# Fitting a nanobody to a BrnT family toxin

How does a protein grip a surface where oily side chains lie among acids, bases and exposed backbone? Covering nonpolar surface is favorable, but each polar group taken out of water needs a new partner. That is the problem posed by the strands and loops of this site on a BrnT family toxin from the Telluria group.

The target sequence: MTIYTWDEAKRKTNLRKHGLDFADAPEVLEDSRSYSTEDTRYHYSERRFLTVGFSQGKEVAVIYAEQQNGIRIISFRKASRIERRVLLGA

The starting nanobody: EVQLVESGGGLVQPGRSLTLSCAASGFTFIIYVMGWYRQAPGKQRELVAAIYNARTDYADSVKGRFTISRDNAKNSIYLQMNSLRPEDTALYYCARGTDLYLEESYTYWGQGTQVTVSS

Computed backbone of the complex, before any changes:
Amino acid sequence: MTIYTWDEAKRKTNLRKHGLDFADAPEVLEDSRSYSTEDTRYHYSERRFLTVGFSQGKEVAVIYAEQQNGIRIISFRKASRIERRVLLGA
Amino acid sequence: EVQLVESGGGLVQPGRSLTLSCAASGFTFIIYVMGWYRQAPGKQRELVAAIYNARTDYADSVKGRFTISRDNAKNSIYLQMNSLRPEDTALYYCARGTDLYLEESYTYWGQGTQVTVSS
Repeated sequence: MTIYTWDEAKRKTNLRKHGLDFADAPEVLEDSRSYSTEDTRYHYSERRFLTVGFSQGKEVAVIYAEQQNGIRIISFRKASRIERRVLLGA
Repeated sequence: EVQLVESGGGLVQPGRSLTLSCAASGFTFIIYVMGWYRQAPGKQRELVAAIYNARTDYADSVKGRFTISRDNAKNSIYLQMNSLRPEDTALYYCARGTDLYLEESYTYWGQGTQVTVSS
């Protein structure tokens, strides 16, 4: 069983900024239509991953980190044009 | 610590079936691509099958005969091998990666389970 965590202040900020609640992110990560990649574009202190998928009919992206067989949600936003193209045309 | 433990190998006659299993631990299973690779004596290791969510990739030589599957609740992947041929004889490795198509993204490997197909 995967354990999901997040910073509650970030959840509130993300909800205000993007209209997307971290509490809905696990369904995106577990959806079979999603695709994921490791984010190696920056020198993070931890491994970070990006999953592009669907939430309530919308194309979305979840940014997260791995923690002790769990997942920490970092950001939850609408998918970019490029991300939507990979998801829909894949 | 990342651990990948294969099982289910053995000696079988051509045309028979085997199912390989790989139990994974020490990491968040749903994040990663999982795969089966094989290596016959004197040959380079080659892809057999890989899986991430509903997305799969198979070597041409096994398409229609082998099926990879994944059980996230058990942190396991499986390889159903049907219509086995002598050329399927190899040491079969479970592997964890981050890119379905890129062998160098697979950085953790099990010890392997031997499959021998012989008449």

All structures and binding effects here are computed predictions, not measurements. Numbering runs sequentially along each chain, with no antibody scheme. Substitutions are always in the binder, whose binding loops are CDR1, CDR2 and CDR3. Each candidate is built on and compared with the working design, the best so far.

## CDR1 and the target's Glu66 strand

Binder Thr28 lies against target Glu66, Gly70 and Ile71, and hydrogen-bonds to the Gly70 backbone. Does T28I do anything to predicted binding at all?

Result: Yes, it strengthens predicted binding and enters the working design. Ile28 gives up the Gly70 bond, keeps a bond from its own backbone to Glu66, and extends its packing to target Asn69. The extra nonpolar contact probably repays the loss.

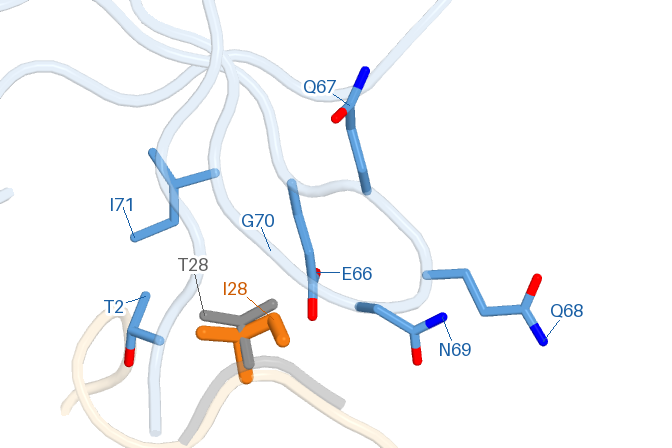
T28I near target Glu66, Asn69, Gly70 and Ile71, with the old side chain gray, the new one orange and target residues blue. Only one of the repeated predictions is pictured each time, with dashes for its possible hydrogen bonds; the text counts only contacts that most of the models share.

Binder Ile31 nestles against target Phe49, Tyr64, Glu66 and Ile71, while binder Arg96 sits near the similarly charged target Arg47. Would you expect I31F/R96E to loosen the hold?

Result: Yes, the modelled hold loosens greatly, and no reliable complex emerges. The charge reversal looks attractive on paper and the phenyl ring may be too bulky, but their effects cannot be separated.

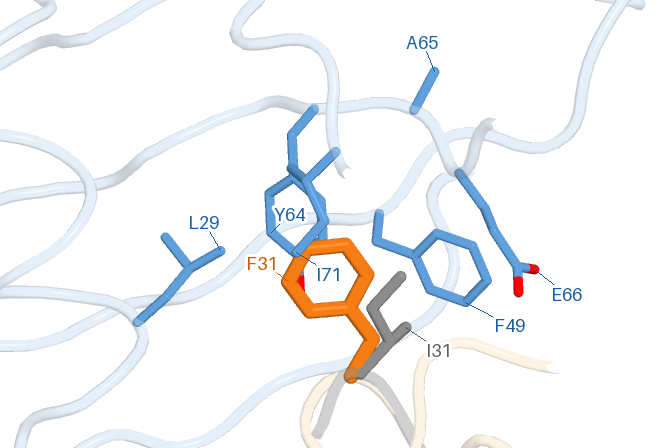
I31F, overlaid on the earlier design's pose, near target Phe49, Tyr64, Glu66 and Ile71.

## CDR2, CDR3 and the target's Tyr35 strand

Binder Tyr52 rests on target Ser34, Tyr35 and Ser36. Does Y52L leave predicted binding better or worse than the working design's?

Result: Far worse, by prediction. The binder's placement becomes uncertain, perhaps because, in this design, leucine cannot replace the ring's broad contact.

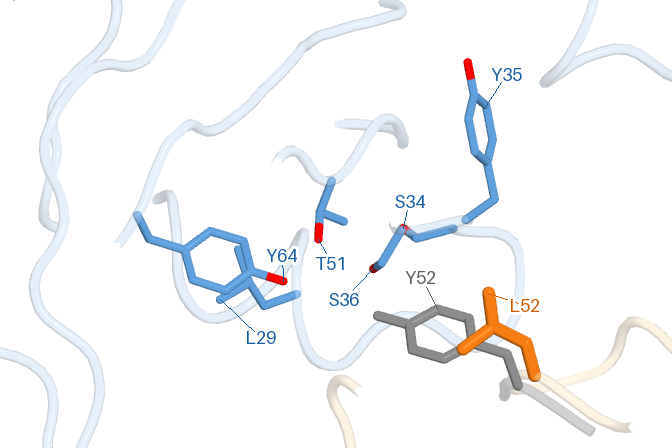
Y52L beside target Ser34, Tyr35 and Ser36.

Binder Thr98 touches target Glu38 and Phe49. Is T98R an upgrade?

Result: No, a large predicted downgrade, with no dependable bound structure. Arginine could in principle pair with Glu38, but it may be too long here, or be repelled by target Arg47.

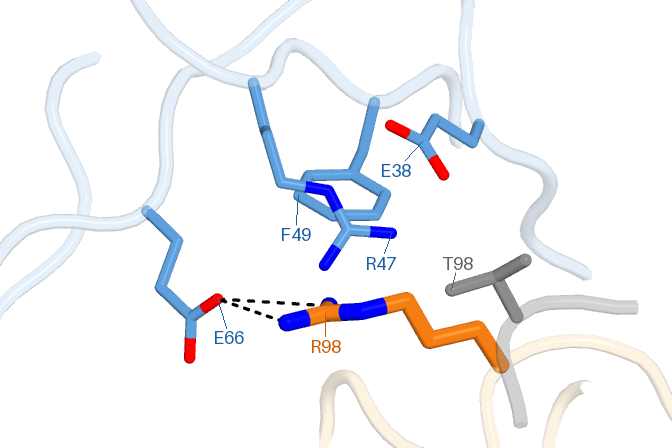
T98R near target Glu38, Arg47 and Phe49.

Next door, binder Asp99 hydrogen-bonds to target Thr37. Does D99N reduce computed affinity?

Result: Yes, computed affinity decreases. Asn99 only grazes Thr37, and binder Thr98 loses contact with target Phe49. The two side chains have similar shapes, which suggests that the charged carboxylate is the better hydrogen-bond acceptor here.

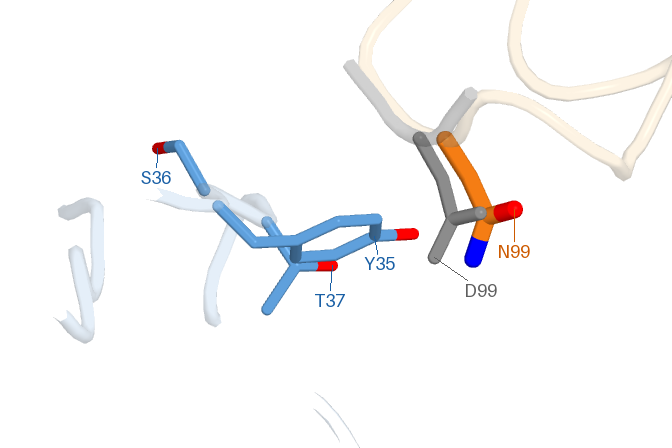
D99N beside target Tyr35, Ser36 and Thr37.

Now change both neighbors, Thr98 against target Glu38 and Phe49, and Asp99 bonded to target Thr37. Is T98Y/D99Q expected to keep, gain or lose binding?

Result: It is expected to lose a great deal, and its contacts cannot be trusted. Both replacements are larger, so crowding against the strand is plausible.

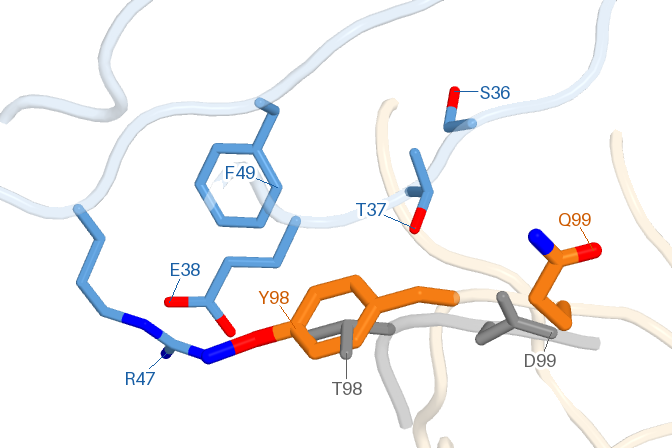
T98Y/D99Q near target Thr37, Glu38 and Phe49.

Binder Asn53 touches target Ser32 and hydrogen-bonds to Ser34 and the Asp31 backbone; binder Thr98 still meets target Glu38 and Phe49. Does N53S/T98E do anything to predicted binding?

Result: Yes, it sharply weakens predicted binding, leaving no clear docking arrangement. Glu98 may repel target Glu38, and serine may fall short of asparagine's partners. The working design still carries only T28I.

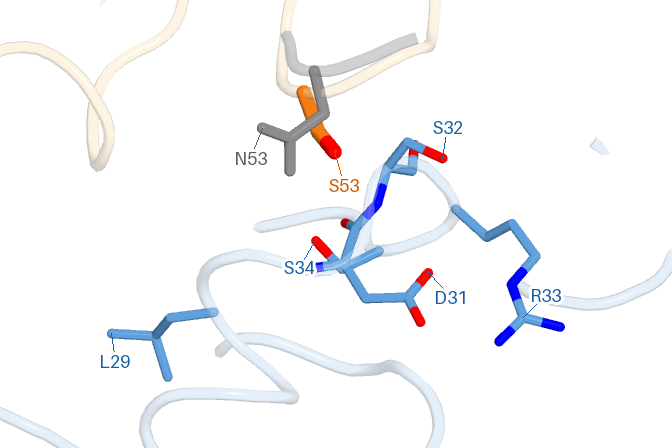
N53S, overlaid on the earlier design's pose, near target Asp31, Ser32 and Ser34.

## Around the target's Ile71 and Phe49

Binder Ile30 contacts target Thr2 and Ile71, and binder Tyr52 covers target Ser34 through Ser36. Would you expect I30F/Y52L to loosen the hold?

Result: No, the modelled hold tightens, and both substitutions are carried forward. Phe30 additionally reaches target Leu29 and Glu30, while Leu52 retains Tyr35 and Ser36. Binder Thr98 gains bonds from its backbone to target Thr37 and Glu38, binder Asn53 trades its earlier bonds for one to the target's Ser34 backbone, and binder Ile31 leaves Ile71. Since Y52L alone fares badly, I30F accounts for the rescue, probably through wider packing. Whether leucine beats tyrosine alongside Phe30 is untested.

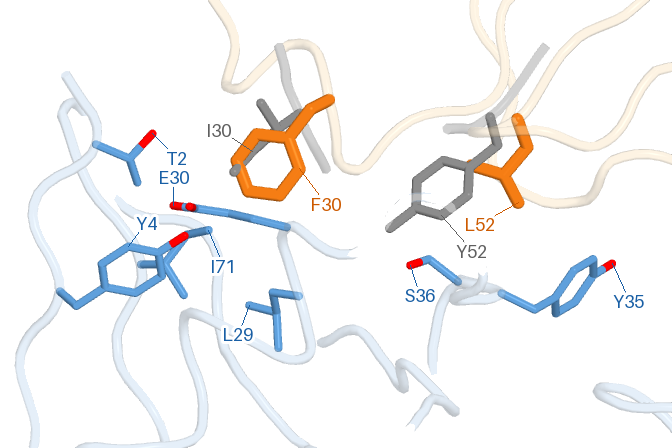
I30F/Y52L with target Leu29, Glu30, Tyr35, Ser36 and Ile71.

Binder Ile31 and Tyr32 both lie on target Phe49 and Glu66; the first also touches target Tyr64, and the second hydrogen-bonds to Glu66. Does I31N/Y32V leave predicted binding better or worse?

Result: Much worse in the prediction, which settles on no convincing complex. Asparagine brings polarity to an aromatic patch and valine cannot make tyrosine's hydrogen bond; either could be costly.

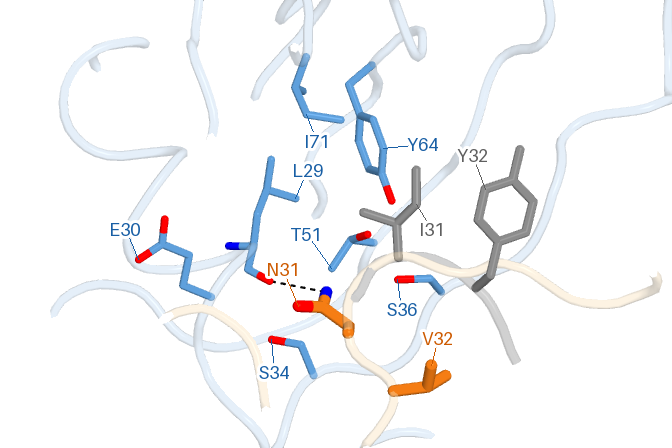
I31N/Y32V with target Leu29, Ser36, Tyr64 and Ile71.

Consider just trimming one carbon from binder Ile31, where it meets target Phe49, Tyr64 and Glu66. Is I31V an upgrade?

Result: No, a steep predicted downgrade, without a reliable placement. Valine is still nonpolar and branched, so this position seems to demand a precise fit.

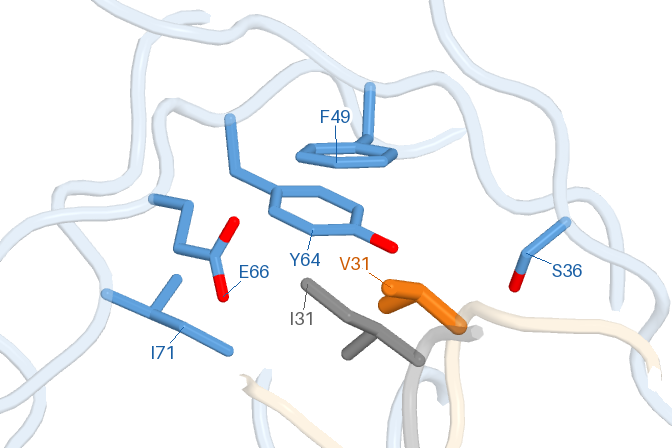
I31V near target Phe49, Tyr64 and Glu66.

## The target's Tyr35 and the interface margins

Binder Asp57, in CDR2, has no consistent contact with the target. Does D57I reduce computed affinity?

Result: No, computed affinity increases, and Ile57 joins the working design. It makes no lasting contact either, but binder Asp99 now hydrogen-bonds to target Tyr35 and Thr37, and binder Leu100 meets Tyr35. The benefit may be indirect, through loop positioning.

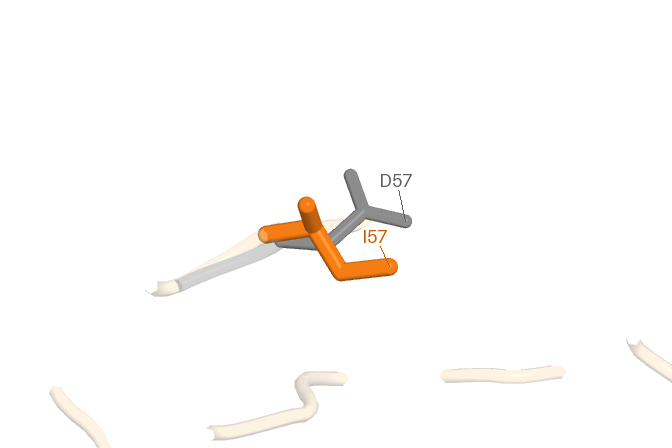
D57I, with no target residue close enough to draw.

Binder Asp99 holds those bonds to target Tyr35 and Thr37, and binder Tyr101 leans on Tyr35. Is D99N/Y101F expected to keep, gain or lose binding?

Result: A heavy loss is expected, and the bound geometry is unresolved. D99N already hurts alone in an earlier design, making it a suspect, though removing the Tyr101 hydroxyl may contribute.

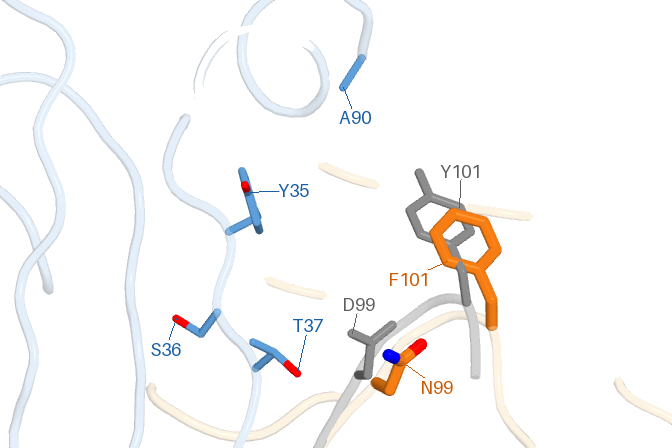
D99N/Y101F near target Tyr35, Thr37 and Ala90.

Neither binder Val33 in CDR1 nor Tyr108 in CDR3 steadily touches the target. Does V33A/Y108Q do anything to predicted binding at all?

Result: Yes, it strengthens predicted binding, and both are kept. Neither new residue engages the target steadily. Binder Arg55 gains a hydrogen bond to the target's Val86 backbone, while binder Thr98 loses its bond to target Thr37. These contacts do not clearly explain the gain, or say which substitution matters.

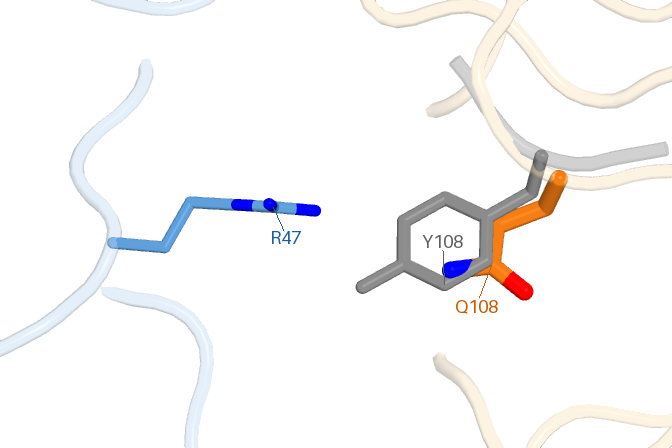
Y108Q with target Arg47.

## Contacts across the binding loops

Binder Phe27 brushes target Glu66, while binder Tyr32 rests on target Phe49 and hydrogen-bonds to Arg47 and Glu66. Would you expect F27Y/Y32S to loosen the hold?

Result: Yes, the modelled hold loosens severely, with no trustworthy structure. Both candidates lacking Tyr32 fare badly, suggesting that its ring and hydroxyl matter, but neither isolates it.

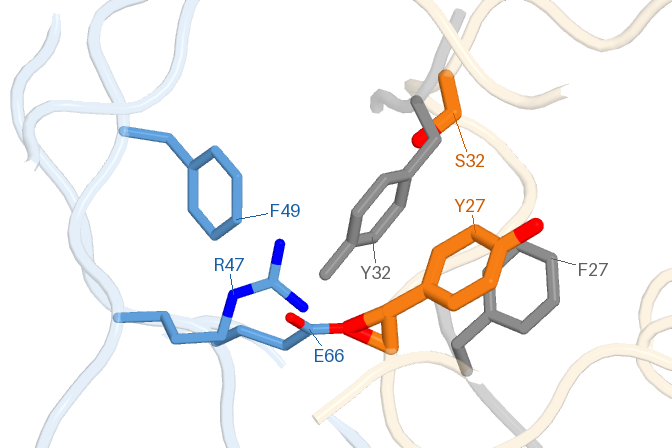
F27Y/Y32S near target Arg47, Phe49 and Glu66.

Binder Ile28 covers target Glu66 and Asn69 through Ile71. Binder Arg55 lies on target Tyr35 and bonds to the backbones of Arg33, Ser34 and Val86. Does I28S/R55L leave predicted binding better or worse?

Result: Predicted binding is far worse. Ser28 retains only Glu66, and Leu55 touches target Tyr35 and Ala90 but makes none of arginine's bonds. Binder Asn53 and Thr98 regain bonds to target Ser34 and Thr37, apparently too little compensation.

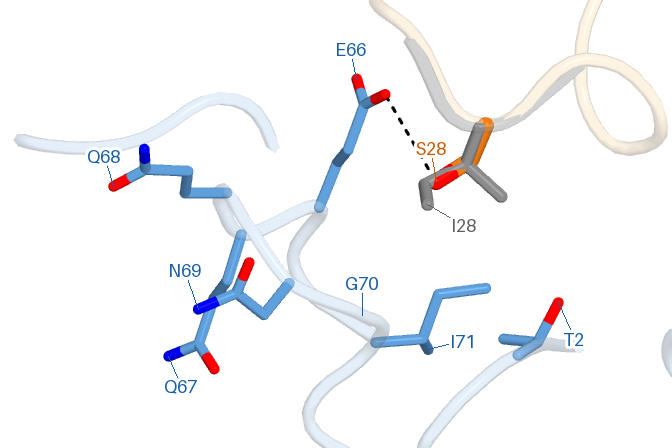
I28S near target Glu66, Asn69, Gly70 and Ile71.

Suppose binder Ile28, against those same target residues, shrinks but stays nonpolar. Does I28V reduce computed affinity?

Result: No, computed affinity seems steady, and the working design keeps Ile28. Val28 loses target Asn69 but holds Glu66, Gly70 and Ile71, while binder Thr98 regains its backbone bond to target Thr37. A smaller branched side chain appears sufficient here.

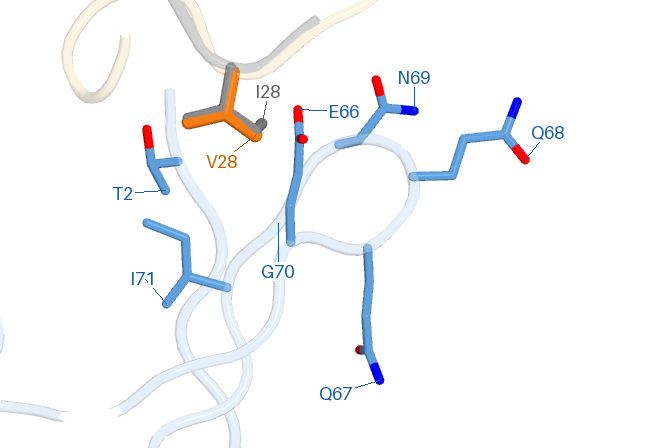
I28V near target Glu66, Asn69, Gly70 and Ile71.

Binder Asp99 bonds to target Tyr35 and Thr37, whereas binder Gln108 has no regular target partner. Is D99P/Q108Y expected to keep, gain or lose binding?

Result: A large loss is expected, with no well-defined complex. Earlier working designs tolerate Tyr108, so proline is the likelier cause: it removes the carboxylate and constrains the backbone.

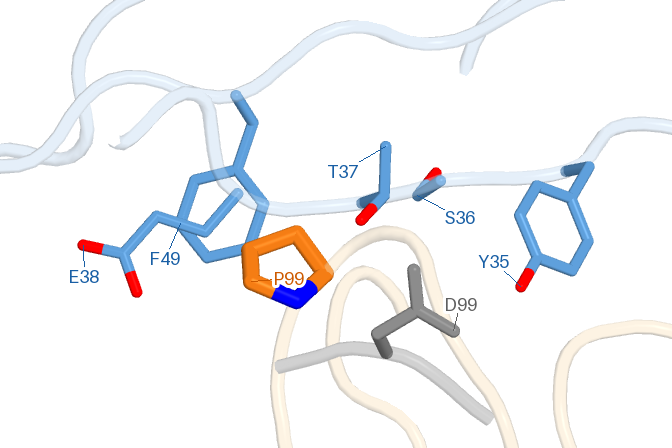
D99P, overlaid on the earlier design's pose, near target Tyr35, Thr37 and Glu38.

Binder Phe30 spans target Thr2, Leu29, Glu30 and Ile71. Is F30R an upgrade?

Result: No, a major predicted downgrade. Arg30 hydrogen-bonds to the target's Leu29 and Glu30 backbones but abandons Thr2 and Ile71, and binder Arg55 loses its bond to target Ser34. Polar bonds apparently cannot replace the ring's packing.

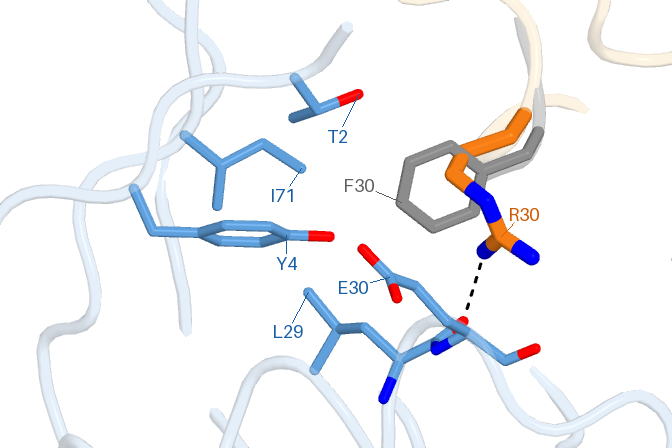
F30R among target Thr2, Leu29, Glu30 and Ile71.

## The whole interface

The best design carries T28I/I30F/V33A/Y52L/D57I/Y108Q. It is predicted to bind far better than the start, with a confidently modelled interface.

Its sequence: EVQLVESGGGLVQPGRSLTLSCAASGFIFFIYAMGWYRQAPGKQRELVAAILNARTIYADSVKGRFTISRDNAKNSIYLQMNSLRPEDTALYYCARGTDLYLEESYTQWGQGTQVTVSS

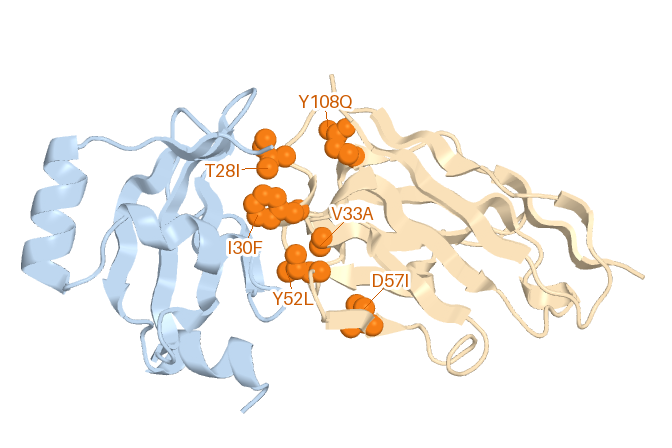
The final complex, with the target pale blue, the binder pale orange and side chains that differ from the start as orange spheres.

So what does this target want? In CDR1, the predictions favor fitted nonpolar packing: isoleucine or valine at 28 against target Gly70 and Ile71, phenylalanine at 30 reaching target Leu29, and isoleucine specifically at 31 against target Phe49 and Tyr64. Binder Tyr32 adds a ring whose hydroxyl can meet target Arg47 and Glu66.

In the other loops, they favor hydrogen bonding from binder Asn53 and Arg55 to the target's backbone, a compact Thr98 beside target Glu38, and Asp99 at target Tyr35 and Thr37. Binder Leu52 succeeds only in designs with Phe30. Away from direct contact, Ile57 and the Ala33/Gln108 pair are preferred.

The predictions disfavor arginine at binder position 30, even slight trimming at 31, and loss of the carboxylate at 99. With less certainty, since most of the evidence comes from paired substitutions, they also argue against bulk or charge at 98 and against removing Tyr32 or Arg55.